# Reshaping a minibinder against a flavin reductase-like protein

A phenylalanine on a loop, just past a helix bearing small and branched hydrophobic side chains, marks this site on a flavin reductase-like domain-containing protein from Actinomycetaceae.

Target sequence: MEFTSIPTDKWEWHPSPLPSQITLVTSRGADGALDLAPKSCLAVMAFDPLTVGFACNRGHTTYQNIVRTGEFVVNVLPEGLAPLAWAIIAFQGQERIDASGLTFLESKRVAVPRIAECTAHLECEFDDAVAFESGEAFVYGRVLAADILSEAVGAGERGYRLLDPCFYLDGGWAGMGAAKRPEA

The binder has 72 residues and meets the site with two helices.

Starting sequence: MLSFERLQEIQENFFKVFDKKMAREFDEALENPENGETAEEIIERFKKKYEEMKAMFDRYFELMFDYYKERQ

In silico complex, binder last:
């Protein structure tokens, strides 16, 4: 096997070897204003307590809301809504909420709503952020409550089709392929 | 879960809001041109914005059909 070097001073490689999950992150401003932002790079950071994080520009309303209020929701984006996630970037603030046409539901443990059209929800309490010179940060929080589309529970491989997670690929997205297990 | 009809409703709602935003910004750009922009340059800039957004959604029905096909 032969390998080709990829430049590391500005990461714009095709095909990208680093697919990452796309989610919609909800948060509120100190005045209660709802913010909705597509974010990628969702990662599990710890399992006890369950802790998740994502990359976020520190100049974005999402970052400022989370640091200021201490709460956010990670909403798992089904692939069918990927075009919407791209399109709403053209808006900000309340206009983005209006343009999304999404349904917001009261959460159990945080004041930030969940998105009904998403297939799973992680209600998070902000823990900390790691800042980088680029103006980005990796923001993480403890998961206080989580839910999942009930129809996916106990559905085997079809459960992953129902959750329908979506992954960022160098300016586009991909859905989840066939789910497999190491047995048999 | 998400029905074809629900996805269609979301798309229709998006363009309802997008069209209002574009009309407002277009009128303001014509009233307050920046950096020596001519009216023709403003018109072309906004036509491009519409074309790019429409192109994103031109594939929407094909993506939706692939979405449902893969779930069978």
């Amino acid at each position: 096997m032969e390998f080709t070097s990829i430049p590391t001073d500005k990461w714009e490689w095709h095909p990208s070897p680093l697919p990452s999950q796309i989610t919609l992150v909800t948060s509120r401003g100190a005045d209660g204003a709802l913010d909705l932002a597509p974010k990628s790079c969702l990662a599990v950071m710890a399992f006890d307590p369950l802790t998740v994080g994502f990359a976020c520009n520190r100049g974005h309303t999402t970052y400022q809301n989370i640091v200021r209020t201490g709460e956010f929701v990670v909403n798992v984006l089904p692939e069918g809504l990927a075009p919407l996630a791209w399109a709403i970037i053209a808006f900000q603030g309340q206009e983005r909420i209006d343009a999304s046409g999404l349904t917001f539901l009261e959460s159990k443990r945080v004041a930030v709503p969940r998105i009904a059209e998403c297939t799973a929800h992680l209600e998070c309490e902000f823990d900390d952020a790691v800042a980088f010179e680029s103006g980005e940060a990796f923001v993480y929080g403890r998961v206080l409550a989580a839910d999942i589309l009930s129809e996916a529970v106990g559905a085997g491989e079809r459960g992953y089709r129902l959750l329908d997670p979506c992954f960022y690929l160098d300016g586009g997205w991909a859905g989840m392929g066939a789910a497999k297990r190491p047995e048999a | 879960m998400l029905s074809f009809e629900r996805l269609q409703e979301i798309q229709e709602n998006f363009f309802k809001v997008f069209d209002k935003k574009m009309a407002r910004e277009f009128d303001e750009a014509l009233e307050n041109p920046e950096n020596g922009e001519t009216a023709e340059e403003i018109i072309e800039r906004f036509k491009k914005k519409y074309e790019e957004m429409k192109a994103m959604f031109d594939r929407y029905f094909e993506l939706m059909f692939d979405y449902y096909k893969e779930r069978q």

All structures and outcomes here are computed predictions, with no experimental measurements behind them. Each mutant is compared with the parent sequence, the best design so far. Residues cited with numbers up to 72 are the binder's, and the rest are the target's.

## Asn13Leu and Met56Leu

Problem: Would Asn13Leu with Met56Leu help or hurt the predicted interaction with the target?

Solution: Neither, really. On helix 1, Leu13 gives up asparagine's hydrogen bonds to the target backbone at Asp98 and Ala99 and rests against Gly101. On helix 2, Leu56 keeps methionine's contacts with Trp86 and Ala87 and adds Pro83 and Trp173. Extra packing may offset the lost bonds. The parent sequence stays.

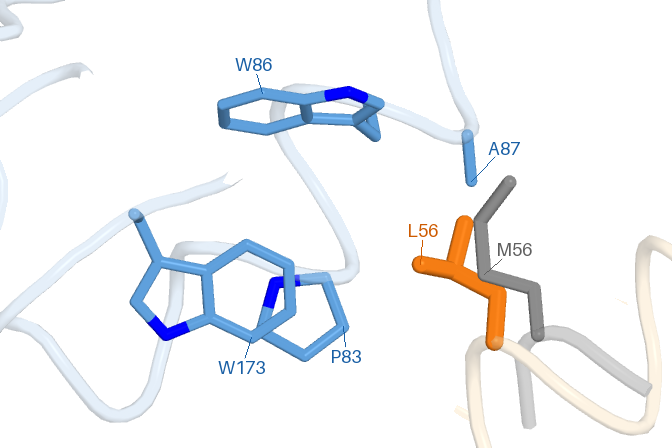
Met56Leu, with the old side chain gray, the new one orange, and target Pro83, Trp86, Ala87 and Trp173 blue. In every panel, a dashed line is a polar contact in that particular model; only those that persist from model to model count as bonds in the text.

## Lys21Ile and Arg71His

Problem: Does the Lys21Ile, Arg71His mutant show enhanced predicted affinity over the parent sequence?

Solution: No, greatly diminished. In the parent sequence, Lys21 lies against target Phe91 and Arg71 forms a salt bridge with Asp164. Both replacements shorten a side chain and largely remove its charge, but the mutant cannot be placed reliably, so its contacts are unknown. Neither is kept.

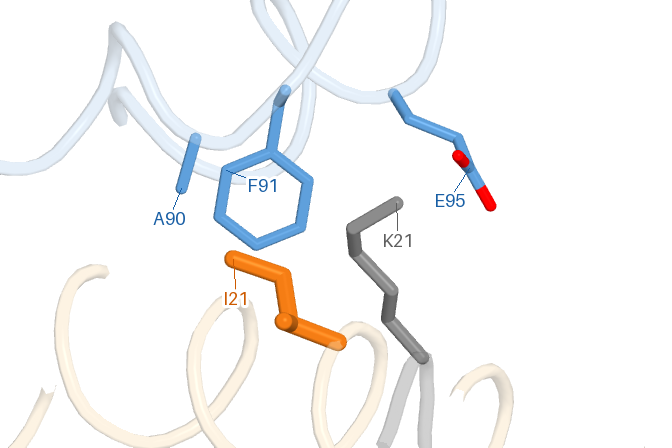
Lys21Ile, overlaid on the parent pose near target Ala90, Phe91 and Glu95.

## Asn13Tyr and Phe14Val

Problem: Is the Asn13Tyr, Phe14Val mutant expected to keep, gain or lose binding?

Solution: It is likely to lose a great deal, and is dropped. No dependable bound arrangement emerges. Phe14 normally nestles among target Ala87, Ile88, Phe91 and Ala99, a space valine probably underfills, while bulky tyrosine may not reproduce the backbone hydrogen bonds of Asn13.

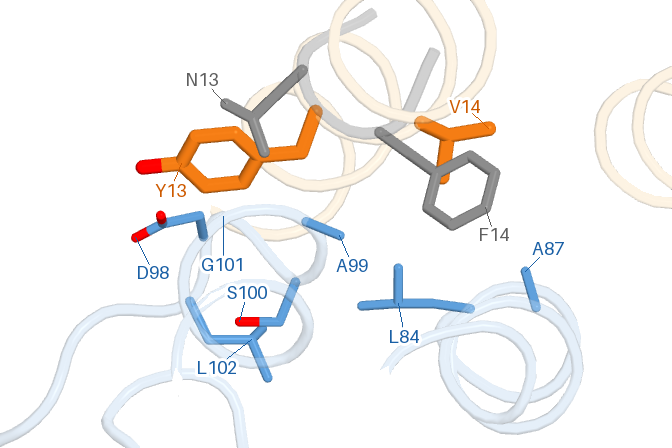
Asn13Tyr and Phe14Val, overlaid on the parent pose near target Leu84, Ala87 and Asp98 through Leu102.

## Leu2Ile and Tyr60Phe

Problem: Do Leu2Ile and Tyr60Phe reduce the binder's affinity for the target?

Solution: No, predicted affinity seems to increase. Ile2, in the binder's opening loop, keeps leucine's contact with target Leu81 but leaves Glu117. Phe60 on helix 2 retains Pro83 and adds Ala87. Elsewhere, Arg6 gains a hydrogen bond to Thr103 and Phe14 reaches Leu84. The helices may be seating more snugly, though neither replacement can take sole credit. Both enter the parent sequence.

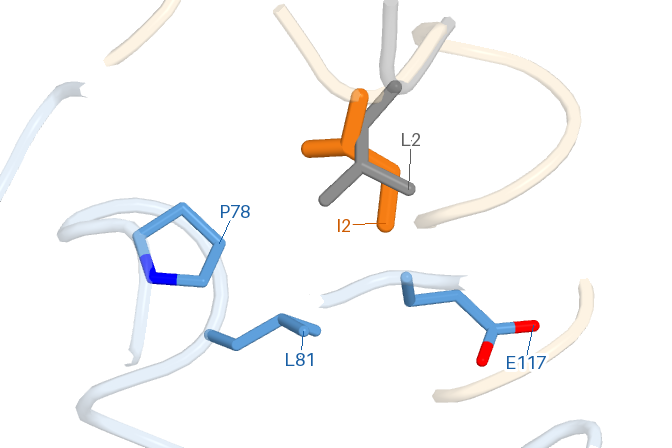
Leu2Ile beside target Pro78, Leu81 and Glu117.

## Asn13Lys and Tyr67Asn

Problem: Do Asn13Lys and Tyr67Asn reduce binding to the target?

Solution: Yes, they reduce predicted binding and are discarded. Lys13 trades backbone hydrogen bonds for contact with target Gly101. Tyr67 on helix 2 lies across Glu79, Gly80 and Asp164 and hydrogen-bonds to Asp164, whereas Asn67 only grazes the latter two. Since the Leu13 mutant tolerates losing the same backbone bonds, the missing ring is a plausible cause.

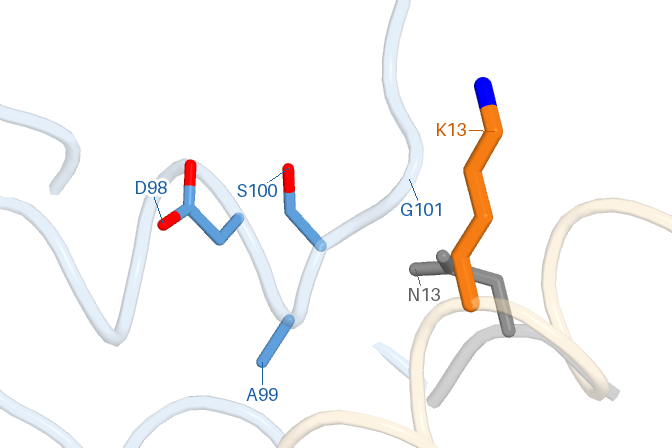
Asn13Lys beside target Asp98, Ala99, Ser100 and Gly101.

## Val17Ala and Leu63Met

Problem: Would Val17Ala with Leu63Met help or hurt the modelled interaction?

Solution: Hurt, so the parent sequence stands. Ala17 on helix 1 still meets target Phe91 and Ala99, and Met63 on helix 2 still meets Pro83 and Trp173. Alanine offers less surface and methionine is more flexible, but the unchanged contacts do not explain the decline.

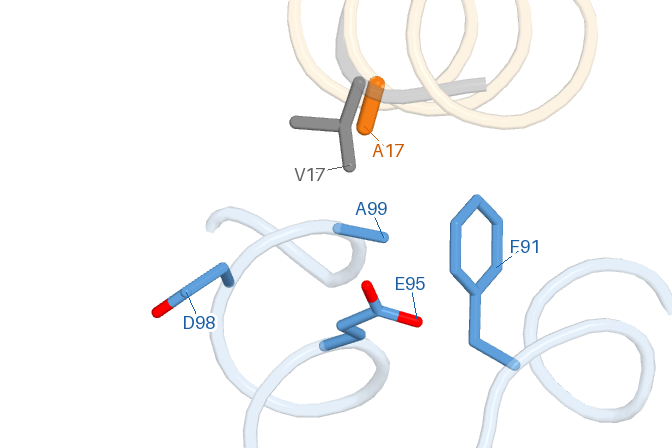
Val17Ala beside target Phe91, Glu95, Asp98 and Ala99.

## Val17Asn and Arg71Gln

Problem: Does the Val17Asn, Arg71Gln mutant show enhanced computed affinity over the parent sequence?

Solution: No, comparable. Asn17 keeps valine's contacts and adds target Asp98. Near the binder's end, Gln71 loses arginine's salt bridges to Glu79 and Asp164 and merely brushes Arg158. Those bridges may be dispensable, or offset by gains such as a hydrogen bond from Lys21 to the Ala90 backbone. The parent sequence is unchanged.

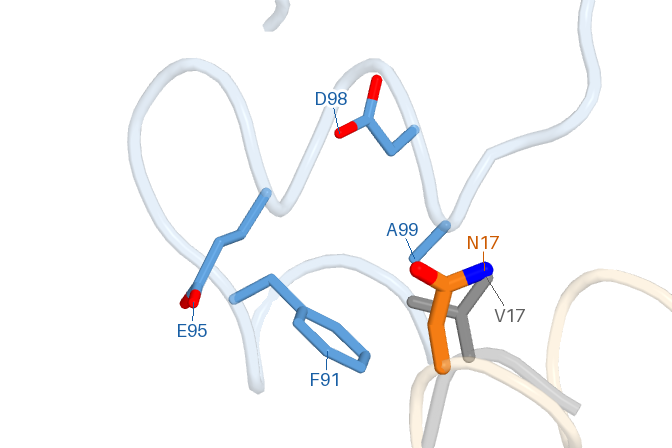
Val17Asn beside target Phe91, Glu95, Asp98 and Ala99.

## Lys21Tyr, Arg24Tyr and Met56Tyr

Problem: Should a mutant with Lys21Tyr, Arg24Tyr and Met56Tyr be expected to keep, gain or lose binding?

Solution: It is likely to lose binding sharply, and is set aside. In the parent sequence, Lys21 and Arg24 on helix 1 both pair with target Glu95, while Met56 skims Ala87. Tyrosines remove those charges and add bulky rings. Either effect could matter, but there is no trustworthy model of the complex to distinguish them.

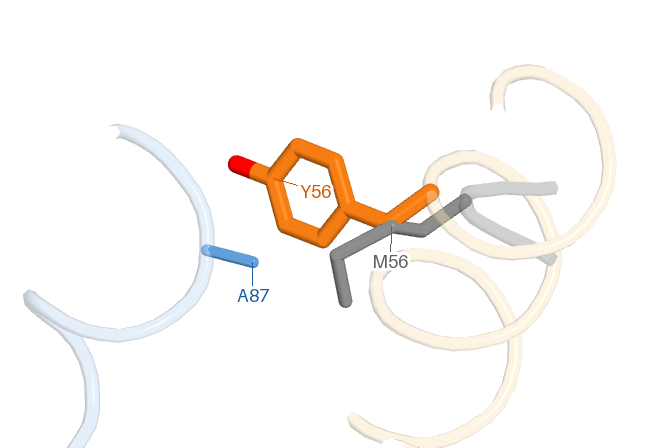
Met56Tyr, overlaid on the parent pose near target Ala87.

## Ile10Gly and Phe14Tyr

Problem: Do Ile10Gly and Phe14Tyr reduce the binder's affinity?

Solution: Yes, predicted affinity seems to decrease. Ile10 presses against target Leu84, whereas glycine makes no lasting contact and may loosen helix 1. Tyr14 keeps most of phenylalanine's neighbors and hydrogen-bonds to the Ala87 backbone, but it too loses Leu84. Uncovering that leucine may outweigh the new bond. Neither replacement is retained.

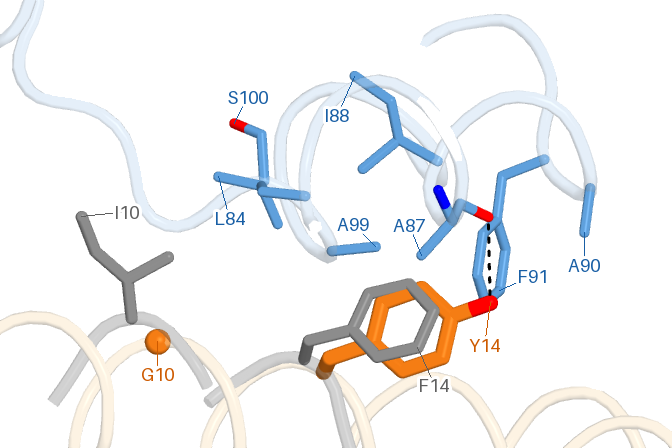
Ile10Gly and Phe14Tyr beside target Leu84, Ala87, Ile88, Phe91 and Ala99.

## Phe14Leu and Leu63Ala

Problem: Do Phe14Leu and Leu63Ala reduce binding?

Solution: Yes, they reduce computed binding. Leu14 holds target Leu84, Ala87 and Ala99 but no longer reaches Ile88 or Phe91. Ala63 keeps Trp173 and loses Pro83. Both side chains remain hydrophobic, which suggests that size and shape matter too. The parent sequence stays.

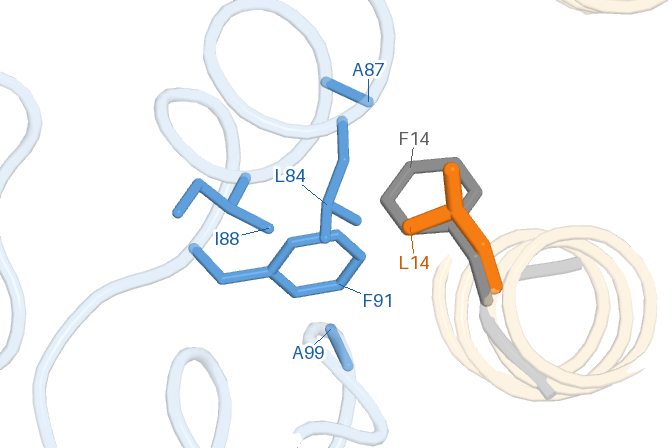
Phe14Leu among target Leu84, Ala87, Ile88, Phe91 and Ala99.

## Phe14Leu and Leu63Asn

Problem: Would Phe14Leu with Leu63Asn help or hurt the predicted interaction?

Solution: Hurt, severely, and the pair is rejected. Leu14 again loses target Ile88 and Phe91, and Asn63 keeps only Trp173. This mutant differs from the previous one only at position 63, so asparagine accounts for the steeper fall. Its polar amide probably sheds water beside a hydrophobic surface without finding a hydrogen-bond partner.

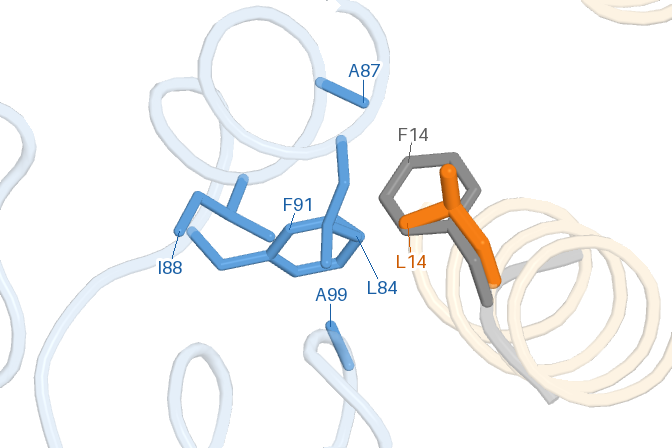
Phe14Leu beside target Leu84, Ala87, Ile88, Phe91 and Ala99.

## Ile2His and Phe14Val

Problem: Does the Ile2His, Phe14Val mutant show enhanced predicted affinity over the parent sequence?

Solution: No, diminished. His2 lets go of target Leu81, and Val14 retains Ala87 and Phe91 but loses Leu84, Ile88 and Ala99. Arg6 also loses its hydrogen bonds to Gly101 and Thr103, suggesting that the start of helix 1 sits less securely. Neither replacement goes forward.

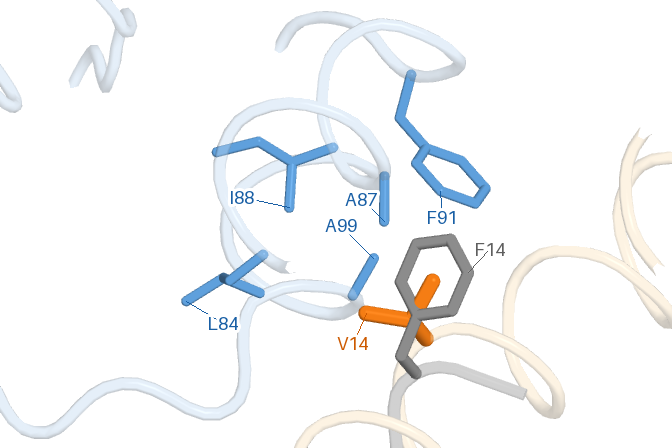
Phe14Val among target Leu84, Ala87, Ile88, Phe91 and Ala99.

## Ile10Met, Phe18Trp and Tyr67Trp

Problem: Is the Ile10Met, Phe18Trp, Tyr67Trp mutant expected to keep, gain or lose binding?

Solution: It is likely to lose binding, so the parent sequence remains. Met10 exchanges target Leu84 for Leu81 and Leu102. Trp18 still touches Phe91, and Trp67 preserves tyrosine's contacts, including the hydrogen bond to Asp164. Leaving Leu84 may be costly, as in the Gly10 mutant, although the larger rings could also contribute.

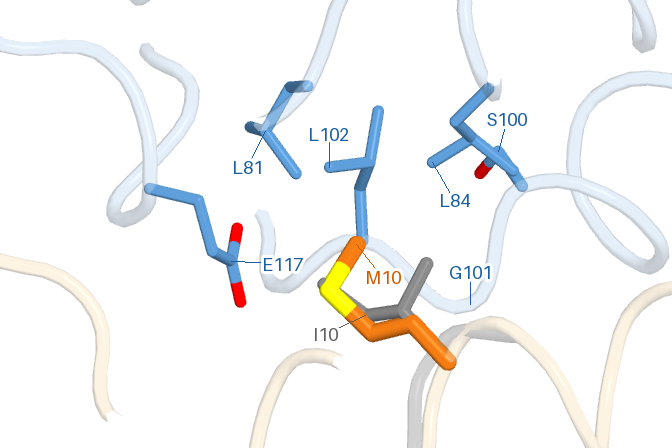
Ile10Met beside target Leu81, Leu84, Gly101 and Leu102.

## Asn13Arg and Arg71Lys

Problem: Do Asn13Arg and Arg71Lys reduce the binder's affinity?

Solution: Yes, modelled affinity seems to decrease, and both are dropped. Arg13 keeps the backbone hydrogen bond to target Asp98, loses the one to Ala99 and leans on Gly101. Lys71 pairs with Asp164 but no longer Glu79. Earlier mutants tolerate greater losses at each position, so these contacts leave the result unexplained.

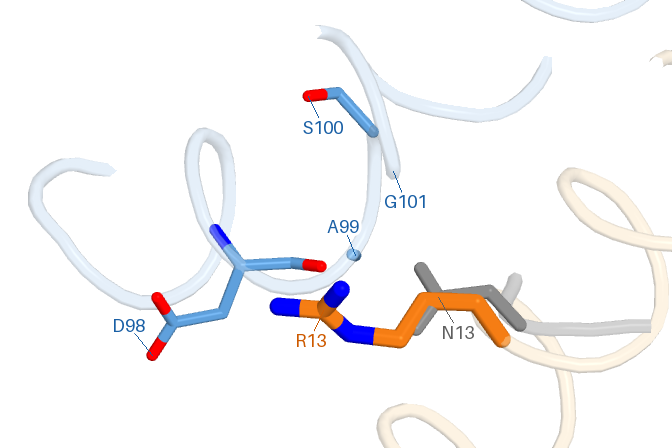
Asn13Arg beside target Asp98, Ala99, Ser100 and Gly101.

## Val17Ala, Phe60Asp and Leu63Met

Problem: Do Val17Ala, Phe60Asp and Leu63Met reduce binding?

Solution: No, they greatly increase predicted binding, and all three are adopted. Ala17 keeps target Ala99 but loses Phe91, Asp60 keeps Pro83 but loses Ala87, and Met63 keeps Trp173 but loses Pro83. Along helix 2, however, Phe57 gains Ala87, Met64 gains Pro83 and Tyr67 adds a hydrogen bond to Glu79.

Val17Ala and Leu63Met are unfavorable as a pair, so Phe60Asp makes the difference in this background. Asp60 forms no salt bridge with the target, and its own contacts do not explain the gain. Removing the ring may let helix 2 settle differently.

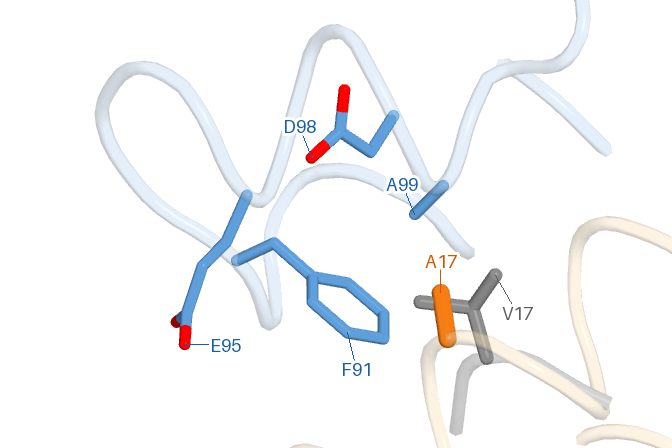
Val17Ala beside target Phe91, Glu95, Asp98 and Ala99.

## What this target wants

The best design overall carries Leu2Ile, Val17Ala, Tyr60Asp and Leu63Met relative to the start, and is predicted to bind far better.

Final sequence: MISFERLQEIQENFFKAFDKKMAREFDEALENPENGETAEEIIERFKKKYEEMKAMFDRDFEMMFDYYKERQ

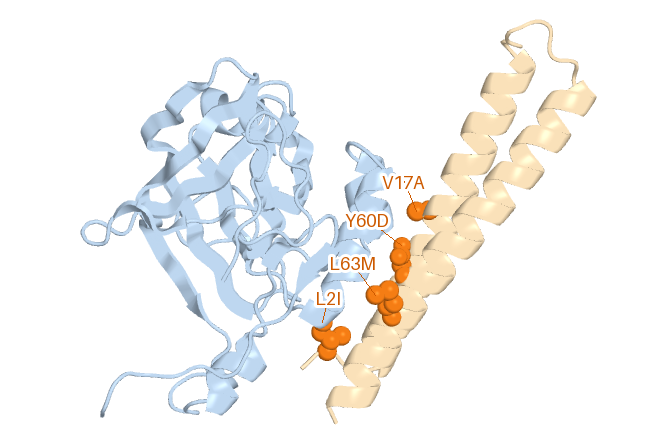
The final complex, with the target pale blue, the binder pale orange and side chains that differ from the start as orange spheres.

On binder helix 1, the predictions favor Phe14 filling the space among target Ala87, Ile88, Phe91 and Ala99, with branched Ile10 covering Leu84. Every mutant altering either fares worse, though always alongside other replacements. Polar side chains flank this core: Arg6 engages target Gly101, Thr103 and Glu117, Asn13 bonds to the Asp98 backbone, and long, positive Lys21 and Arg24 meet Phe91 and Glu95.

On helix 2, they favor a sizable hydrophobic residue at 63 against target Trp173, tyrosine at 67 bridging Glu79 and Asp164, and aspartate over phenylalanine at 60, at least alongside Ala17 and Met63. Positions 13, 17, 56 and 71 accept some variation.

The predictions argue against shrinking positions 10, 14 or 67, putting a positive charge at 13, stripping the charges from 21 and 24, or placing a polar amide at 63.